# Edits to a minibinder against an H-NS-like protein from Burkholderiaceae

Target, an H-NS-like protein from Burkholderiaceae: MDEQKRQRIIAYIHHRMDEYGISIEHLAKVLAEEEKKIKPILFRDAYGNVWDGEGDMPDWLKRAVHAGQSTEHFMVEPEQ

Starting minibinder: MKKKAMKKLIKKRIKKLIKLAKKLMKNGGKEEKKKAKHLYKLLKELEEWFEEKPELDKEDMLFFYAALEVFGFSLAEIMAEMRRAAAQ

Folding the sequences together gives this model.
């Protein structure tokens, strides 16, 4: 992408941020809230139990692994 | 990974803003169409820039969210102008 095009976009955004009163602090808050909404459902079983891969492995998944099932069997793609 | 999901969300929102700008270019008065055309051009360039980045770091995400917020307000202003003109 042409640097002139990038500078045009940057200039427009900075100008309108000043005009609308949009601050970096506000944007950081908005981004943090959006990241909280995007919680990947990394693992799901047939009964609707879910785990996002954070914290301790849930008992339903531990039992499946102990019984010889692969964790990939339960993996799902995150919803958007 | 949260970064990949966030990038996909930003891409989806850029495309929605482009679609809205195209609709506003077809509707409204001469001045509103001119403003929408200018925003459409900038949004297409933003999409080009976004697609050049295989990964977004924290600063990139702040920048693209700033862009989404700014363009969202700018398009909303055009929509408000169109509603006022239609009510006269």

Every structure and effect reported here was derived from computational prediction of the interface, and none was measured.

## S74D

Swapping in S74D left the design a stronger predicted binder. Ser74, on the binder's third helix, had hydrogen-bonded to target Tyr12 and Tyr20. Asp74 kept these bonds and added a salt bridge with target Arg16. A carboxylate can accept hydrogen bonds from tyrosine hydroxyls while pairing with arginine, which probably explained the gain. This variant became the parent sequence.

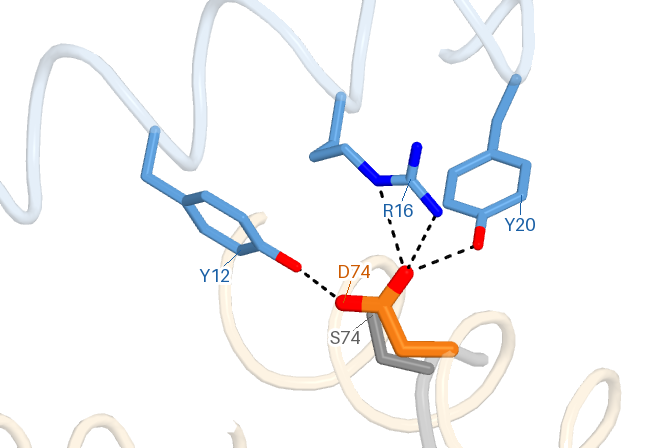
S74D beside target Tyr12, Arg16 and Tyr20, with the old side chain in gray, the new one in orange and target residues in blue. Throughout, dashed lines are the polar contacts of just the one model drawn; a bond that most other predictions lack is treated as absent in the text.

## E69V+F73Y

E69V+F73Y made little difference to predicted binding. On the third helix, Glu69 had hydrogen-bonded to target His26, whereas Val69 only grazed target Ile22 and Leu27. Tyr73 lay against target Tyr20 and Ile22, as Phe73 had. The edits may have been individually mild or may have offset each other, and neither was retained.

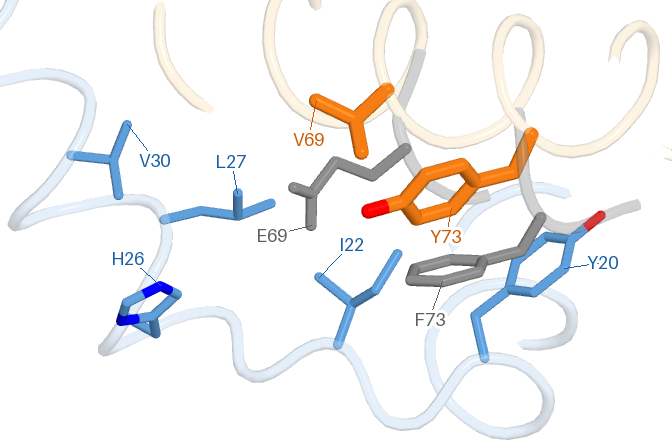
F73Y and E69V with target Tyr20, Ile22, His26 and Leu27.

## R13N+A66L

With R13N+A66L included, the binder was predicted to fall far short of the parent sequence. No reliable binding pose emerged. Asparagine could not supply the charge with which Arg13, on the first helix, had paired with target Glu34. Ala66 had rested against target Met17 and Leu27, where leucine may have been too large. Either edit could have been responsible.

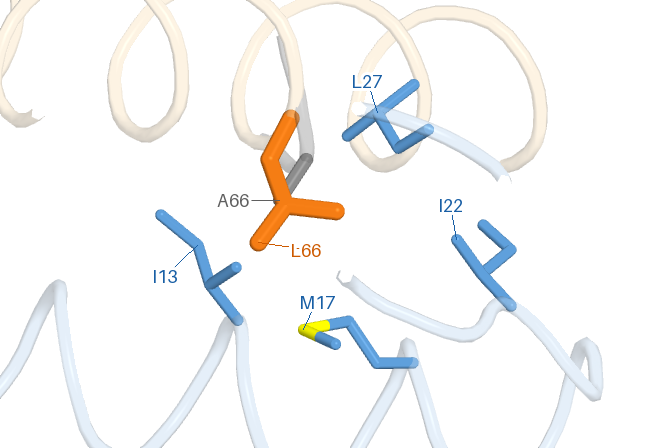
A66L among target Ile13, Met17, Ile22 and Leu27.

## E52Q+A66I

For variant E52Q+A66I, computed affinity decreased sharply. Glu52, on the second helix, had formed a salt bridge with target Arg6 and a hydrogen bond to the backbone of target Met1. Neutral Gln52 lost both and only brushed Arg6. Ile66 reached the same target residues as alanine, Met17 and Leu27, so its bulk brought no new partners. The lost charge pair and crowding at position 66 were both plausible causes.

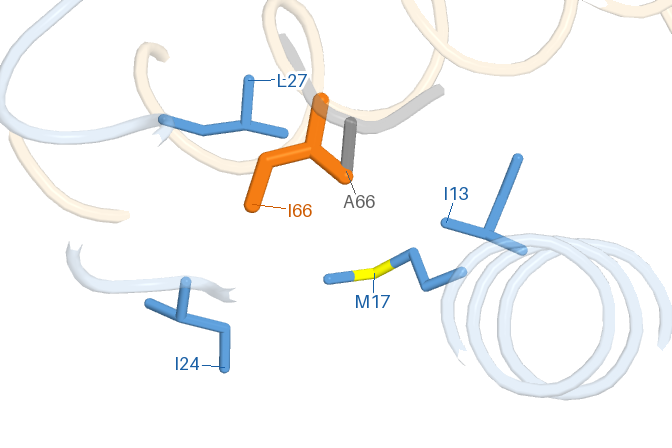
A66I among target Ile13, Met17, Ile24 and Leu27.

## E45L+A67E

The change E45L+A67E greatly loosened the binder's predicted hold on the target. The complex could not be modelled with confidence. Glu45 had made only marginal contact with target Met1, Lys5 and Ile9, while Ala67 had sat against target Ile13. Placing a carboxylate on that hydrophobic surface seemed the likelier problem, although neither edit was tested alone.

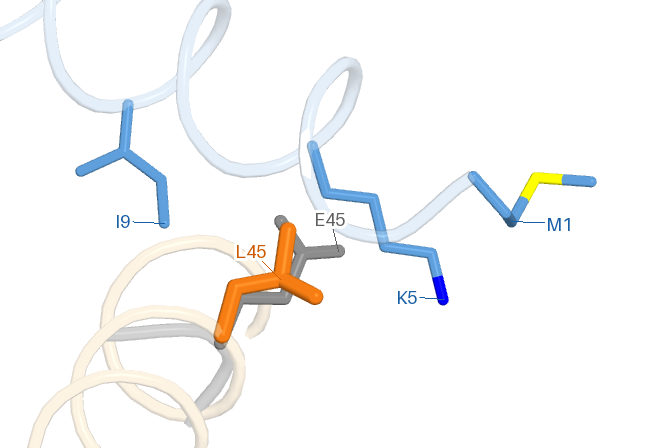
E45L near target Met1, Lys5 and Ile9.

## E48S+F71M

Introducing E48S+F71M produced a weaker predicted binder. Glu48 had touched target Met1 and hydrogen-bonded to its backbone, which the shorter serine scarcely reached. Phe71 had spanned target Tyr12 and Ile13, whereas Met71 contacted only Ile13. Both edits thus removed interactions, suggesting that reach at position 48, a flat ring at position 71, or both were useful.

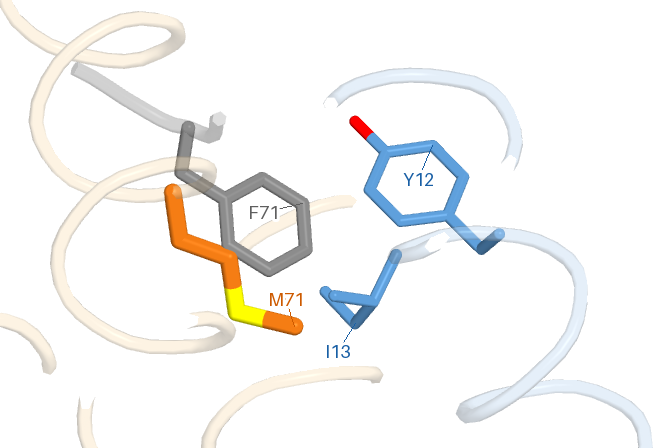
F71M beside target Tyr12 and Ile13.

## K4R+L46I+Y65W

K4R+L46I+Y65W improved predicted binding. Lys4 had grazed target Gly53, and Arg4 made no persistent contact. Ile46 settled against target Ile9, which Leu46 had only skimmed. Trp65 covered target Val30, Leu31 and Glu34, as Tyr65 had, but with a broader ring. Closer hydrophobic packing at position 46 or 65 was a reasonable explanation, though the contributions were not separated. All three edits entered the parent sequence.

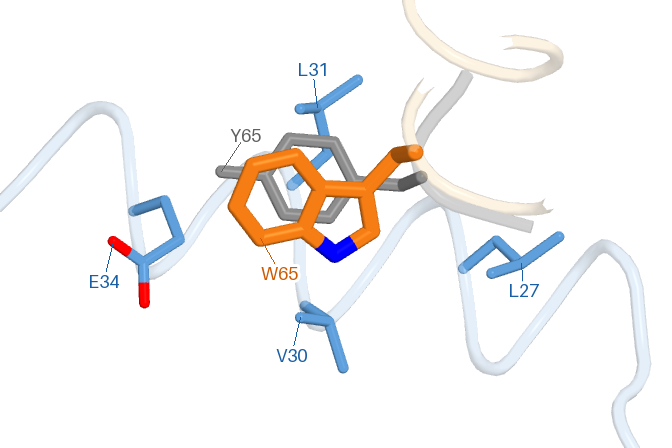
Y65W with target Leu27, Val30, Leu31 and Glu34.

## L62I+W65R+A67W

When it carried L62I+W65R+A67W, the binder was expected to underperform the parent sequence by a wide margin. Its placement on the target became uncertain. Leu62 had contacted target Leu27, Ala28 and Leu31, Trp65 had covered the adjoining surface, and Ala67 had faced target Ile13. Altered branching, a charge in place of an aromatic ring, or a bulky ring in place of a methyl group could each have disrupted this hydrophobic face.

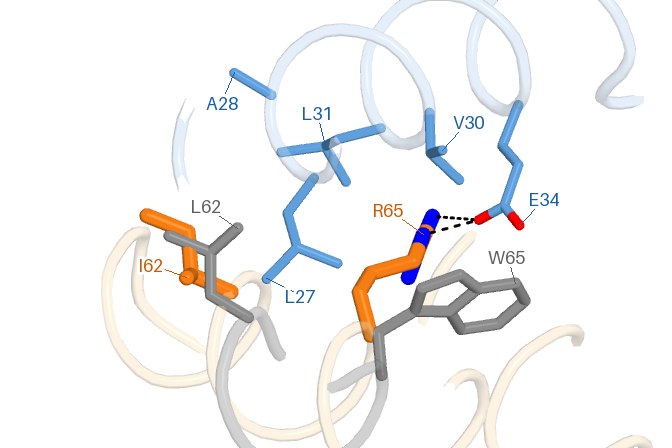
W65R and L62I with target Leu27, Ala28, Val30, Leu31 and Glu34.

## E69K+F71H+F73L

In variant E69K+F71H+F73L, predicted affinity fell far below that of the parent sequence. Lys69 still touched target Leu27 but lacked the hydrogen bond from Glu69 to target His26. His71 kept the contacts with target Tyr12 and Ile13, using a more polar ring. Leu73 retained target Tyr20 but no longer reached Ile22. Binder Asp74 also lost its bond to Tyr12, so several losses along the third helix may have accumulated.

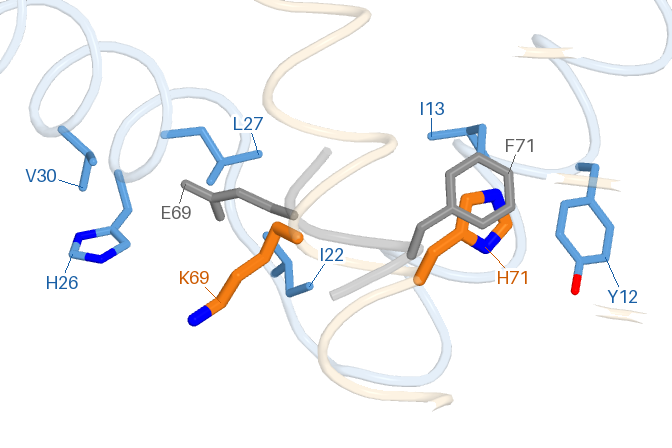
E69K and F71H with target Tyr12, Ile13, His26 and Leu27.

## W49N+L62A

The effect of W49N+L62A was a much looser predicted hold. No dependable pose was obtained. Trp49 had stretched across target Met1, Arg6, Ile9 and Ile10, and Leu62 had lain against target Leu27, Ala28 and Leu31. The smaller replacements presumably stripped hydrophobic surface from two separate parts of the interface at once.

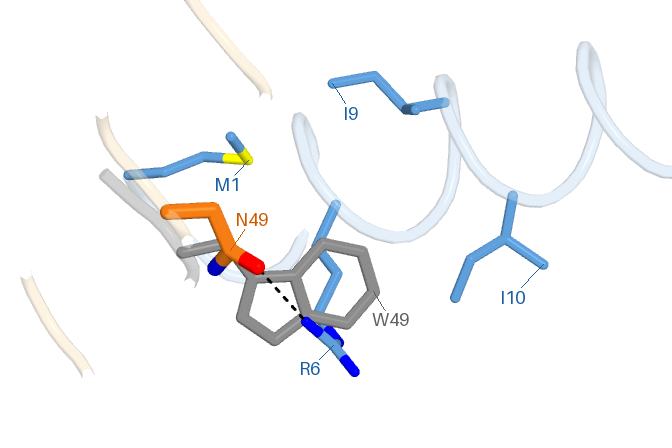
W49N with target Met1, Arg6, Ile9 and Ile10.

## E69V

Substituting E69V alone weakened the binder's predicted association with the target. Val69 preserved the contact with target Leu27 but could not hydrogen-bond to His26, and binder Leu62, Ala66 and Val70 also lost some packing. This suggested that glutamate usefully combined a nonpolar stem with a polar tip. The earlier neutral result for E69V+F73Y might have reflected compensation by Tyr73 or the different parent sequence.

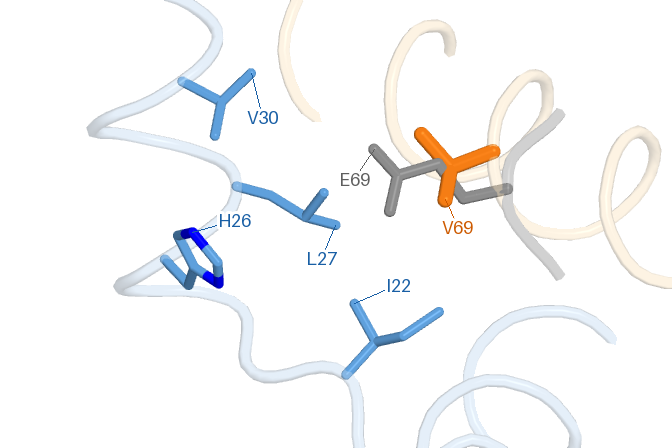
E69V with target Ile22, His26, Leu27 and Val30.

## W49Q+W65Y+D74E

W49Q+W65Y+D74E severely impaired predicted binding. Gln49 touched only target Arg6, giving up the contacts of Trp49 with Met1, Ile9 and Ile10, and nearby binder Glu48 and Glu52 also parted from target Met1. Tyr65 kept the same partners as tryptophan. Glu74 still bonded to target Tyr12, Arg16 and Tyr20, although the backbone hydrogen bond to Tyr20 disappeared. The contacts pointed mainly to position 49, without isolating it.

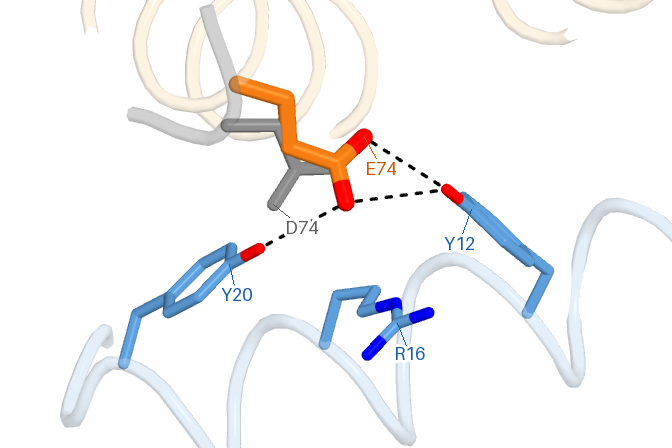
D74E beside target Tyr12, Arg16 and Tyr20.

## A66V+E69V

With A66V+E69V present, the binder lagged far behind the parent sequence in predicted binding. Val69 again lacked the bond to target His26. Val66 contacted target Met17 and Leu27, as alanine had, while binder Leu62 lost target Leu27 and binder Ala67 lost target Ile13. The decline exceeded that of E69V alone, implicating A66V. Its branched side chain may have propped the helix away from the target.

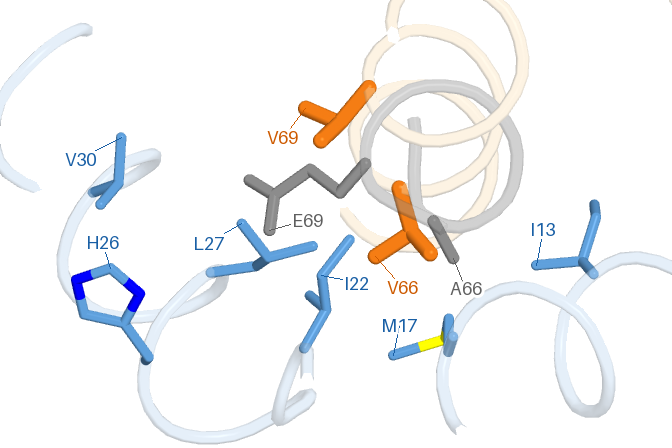
A66V and E69V with target Ile13, Met17, His26 and Leu27.

## M6K+F73Y+D74S

For variant M6K+F73Y+D74S, modelled affinity dropped steeply. Met6, on the first helix, had contacted target Glu34, Glu35 and Ile38, whereas Lys6 engaged only Glu35, with which it formed a salt bridge. Tyr73 kept target Tyr20 and Ile22. Ser74 hydrogen-bonded to target Arg16 and Tyr20 but lost the charge pairing and the bond to Tyr12. The binder also shifted on the target, and the new salt bridge apparently did not make up for these changes.

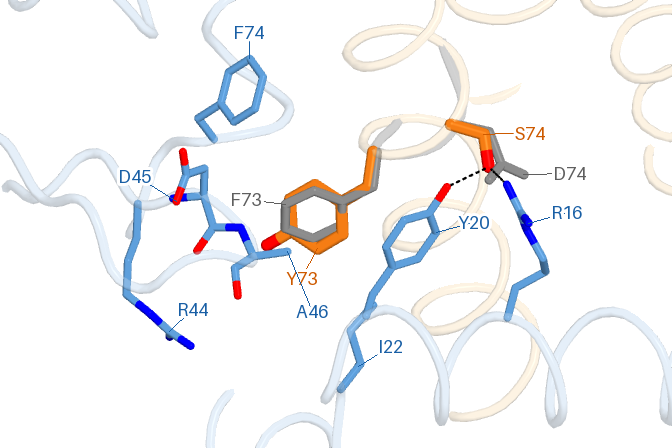
D74S and F73Y near target Arg16, Tyr20 and Ile22, with the old binder laid onto the new pose.

## E48Y+E69H+D74W

The change E48Y+E69H+D74W made the predicted hold far weaker. The binder could not be placed reliably. Rings replaced three acidic residues that had engaged target Met1 (Glu48), His26 and Leu27 (Glu69), and Tyr12, Arg16 and Tyr20 (Asp74). Tryptophan seemed particularly ill suited to the polar network at position 74, but its share of the loss was unknown.

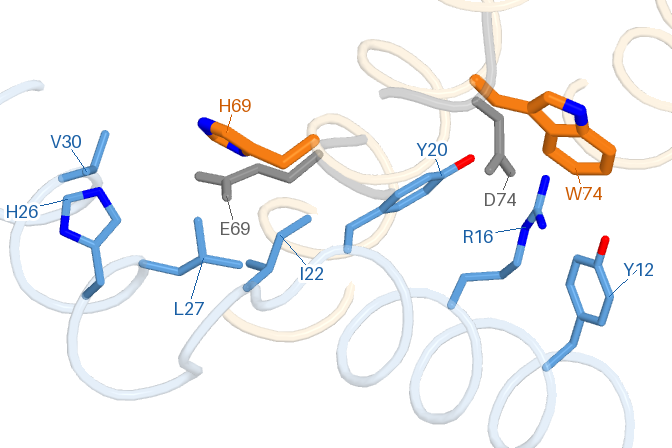
D74W and E69H with target Tyr12, Arg16, Tyr20 and His26.

## K2I+A5E

Swapping in K2I+A5E left the design about as good a predicted binder as the parent sequence. On the first helix, Ile2 rested on target Glu35, which Lys2 had only brushed. Glu5 touched target Ile38, as Ala5 had. This edge of the interface appeared tolerant of substitution, and the edits were not carried forward.

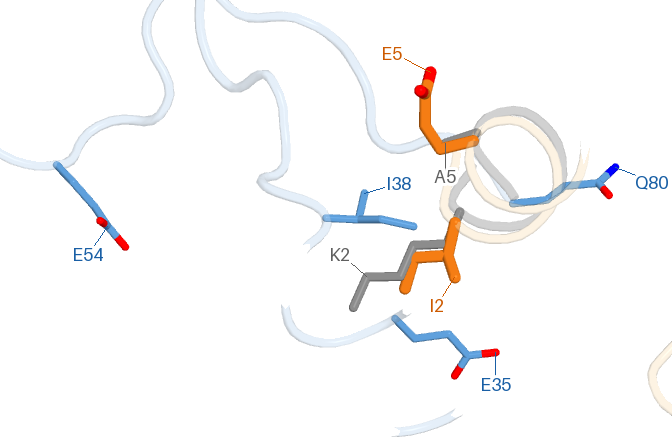
K2I and A5E near target Glu35 and Ile38.

## L62M+A66S+F73Y

L62M+A66S+F73Y greatly reduced predicted binding. Met62 and Tyr73 kept the partners of the residues they replaced, while Ser66 retained target Met17 but lost Leu27, and the binder's pose moved. A hydroxyl may have been unfavorable in this nonpolar site, but the one lost contact did not readily explain so large an effect.

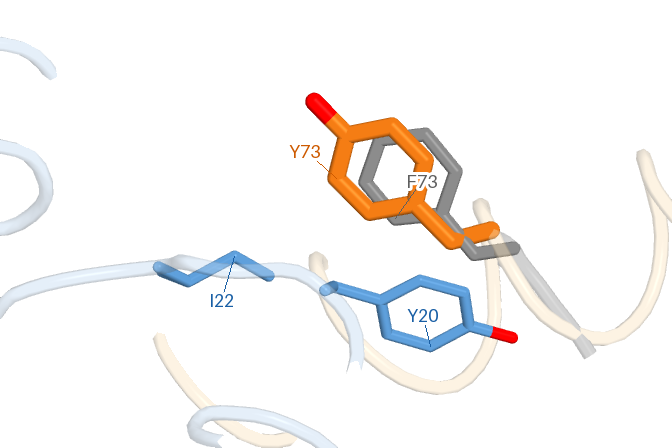
F73Y beside target Tyr20 and Ile22.

## M1S+E45D

With M1S+E45D included, the binder was predicted to outbind the parent sequence. Binder Met1 had made no lasting contact. Ser1 formed backbone-to-backbone hydrogen bonds with target Ile41 and Asp52 and touched Glu54, while binder Arg4 gained a bond to the backbone of target Gly53. Glu45 had merely rested on target Lys5, whereas the shorter Asp45 formed a salt bridge with it and also contacted Ile9. Either the anchored terminus or the new charge pair could have produced the gain, and both edits were kept.

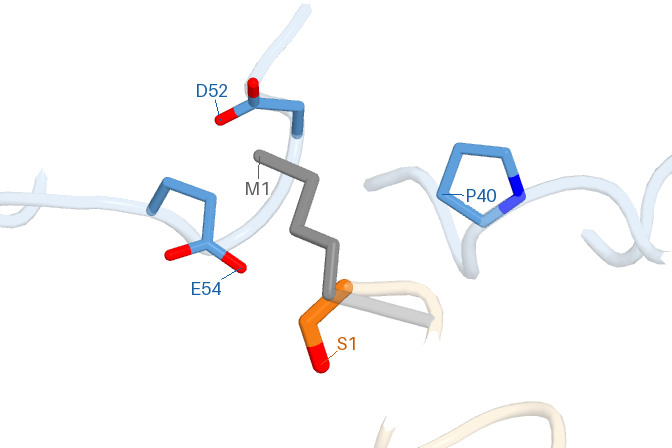
M1S near target Pro40, Asp52 and Glu54, with the old binder laid onto the new pose.

## Resulting design and target preferences

The best design combined M1S+K4R+E45D+L46I+Y65W+S74D. It had a confidently modelled interface and was predicted to bind far better than the starting design.

Its sequence was: SKKRAMKKLIKKRIKKLIKLAKKLMKNGGKEEKKKAKHLYKLLKDIEEWFEEKPELDKEDMLFFWAALEVFGFDLAEIMAEMRRAAAQ

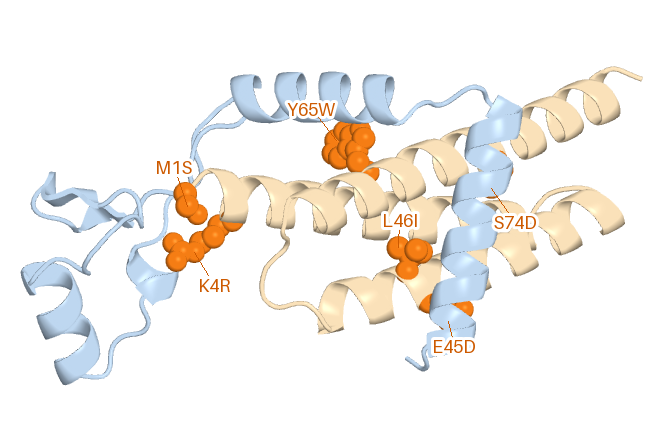
The whole final complex, with the target in pale blue, the binder in pale orange and side chains that differ from the start as orange spheres.

The predictions favored a broad hydrophobic face laid across the target's helices, although most of the evidence came from combined edits. On the second helix, binder Trp49 and Ile46 covered the region around target Ile9. On the third, Leu62 and Trp65 covered the surface from target Leu27 to Leu31, and Phe63, Val70, Phe71 and Phe73 lined target Ile13, Tyr12 and Tyr20. Binder positions 66 and 67 appeared to need small nonpolar side chains, as every variant that replaced either alanine fared much worse.

Around this face, the predictions favored well-placed acidic residues. Single edits supported binder Asp74 against target Tyr12, Arg16 and Tyr20, and binder Glu69 against target His26. Combined edits were consistent with pairing binder Asp45 with target Lys5 and binder Glu52 with target Arg6. At the binder's N-terminal end, Ser1 made backbone bonds to target loops and Met6 lay against target Ile38.

The changes to avoid, on these predictions, were added bulk or polarity at binder positions 66 and 67, smaller or more polar replacements for Trp49 and Phe71, and removal of the carboxylates at positions 69 and 74.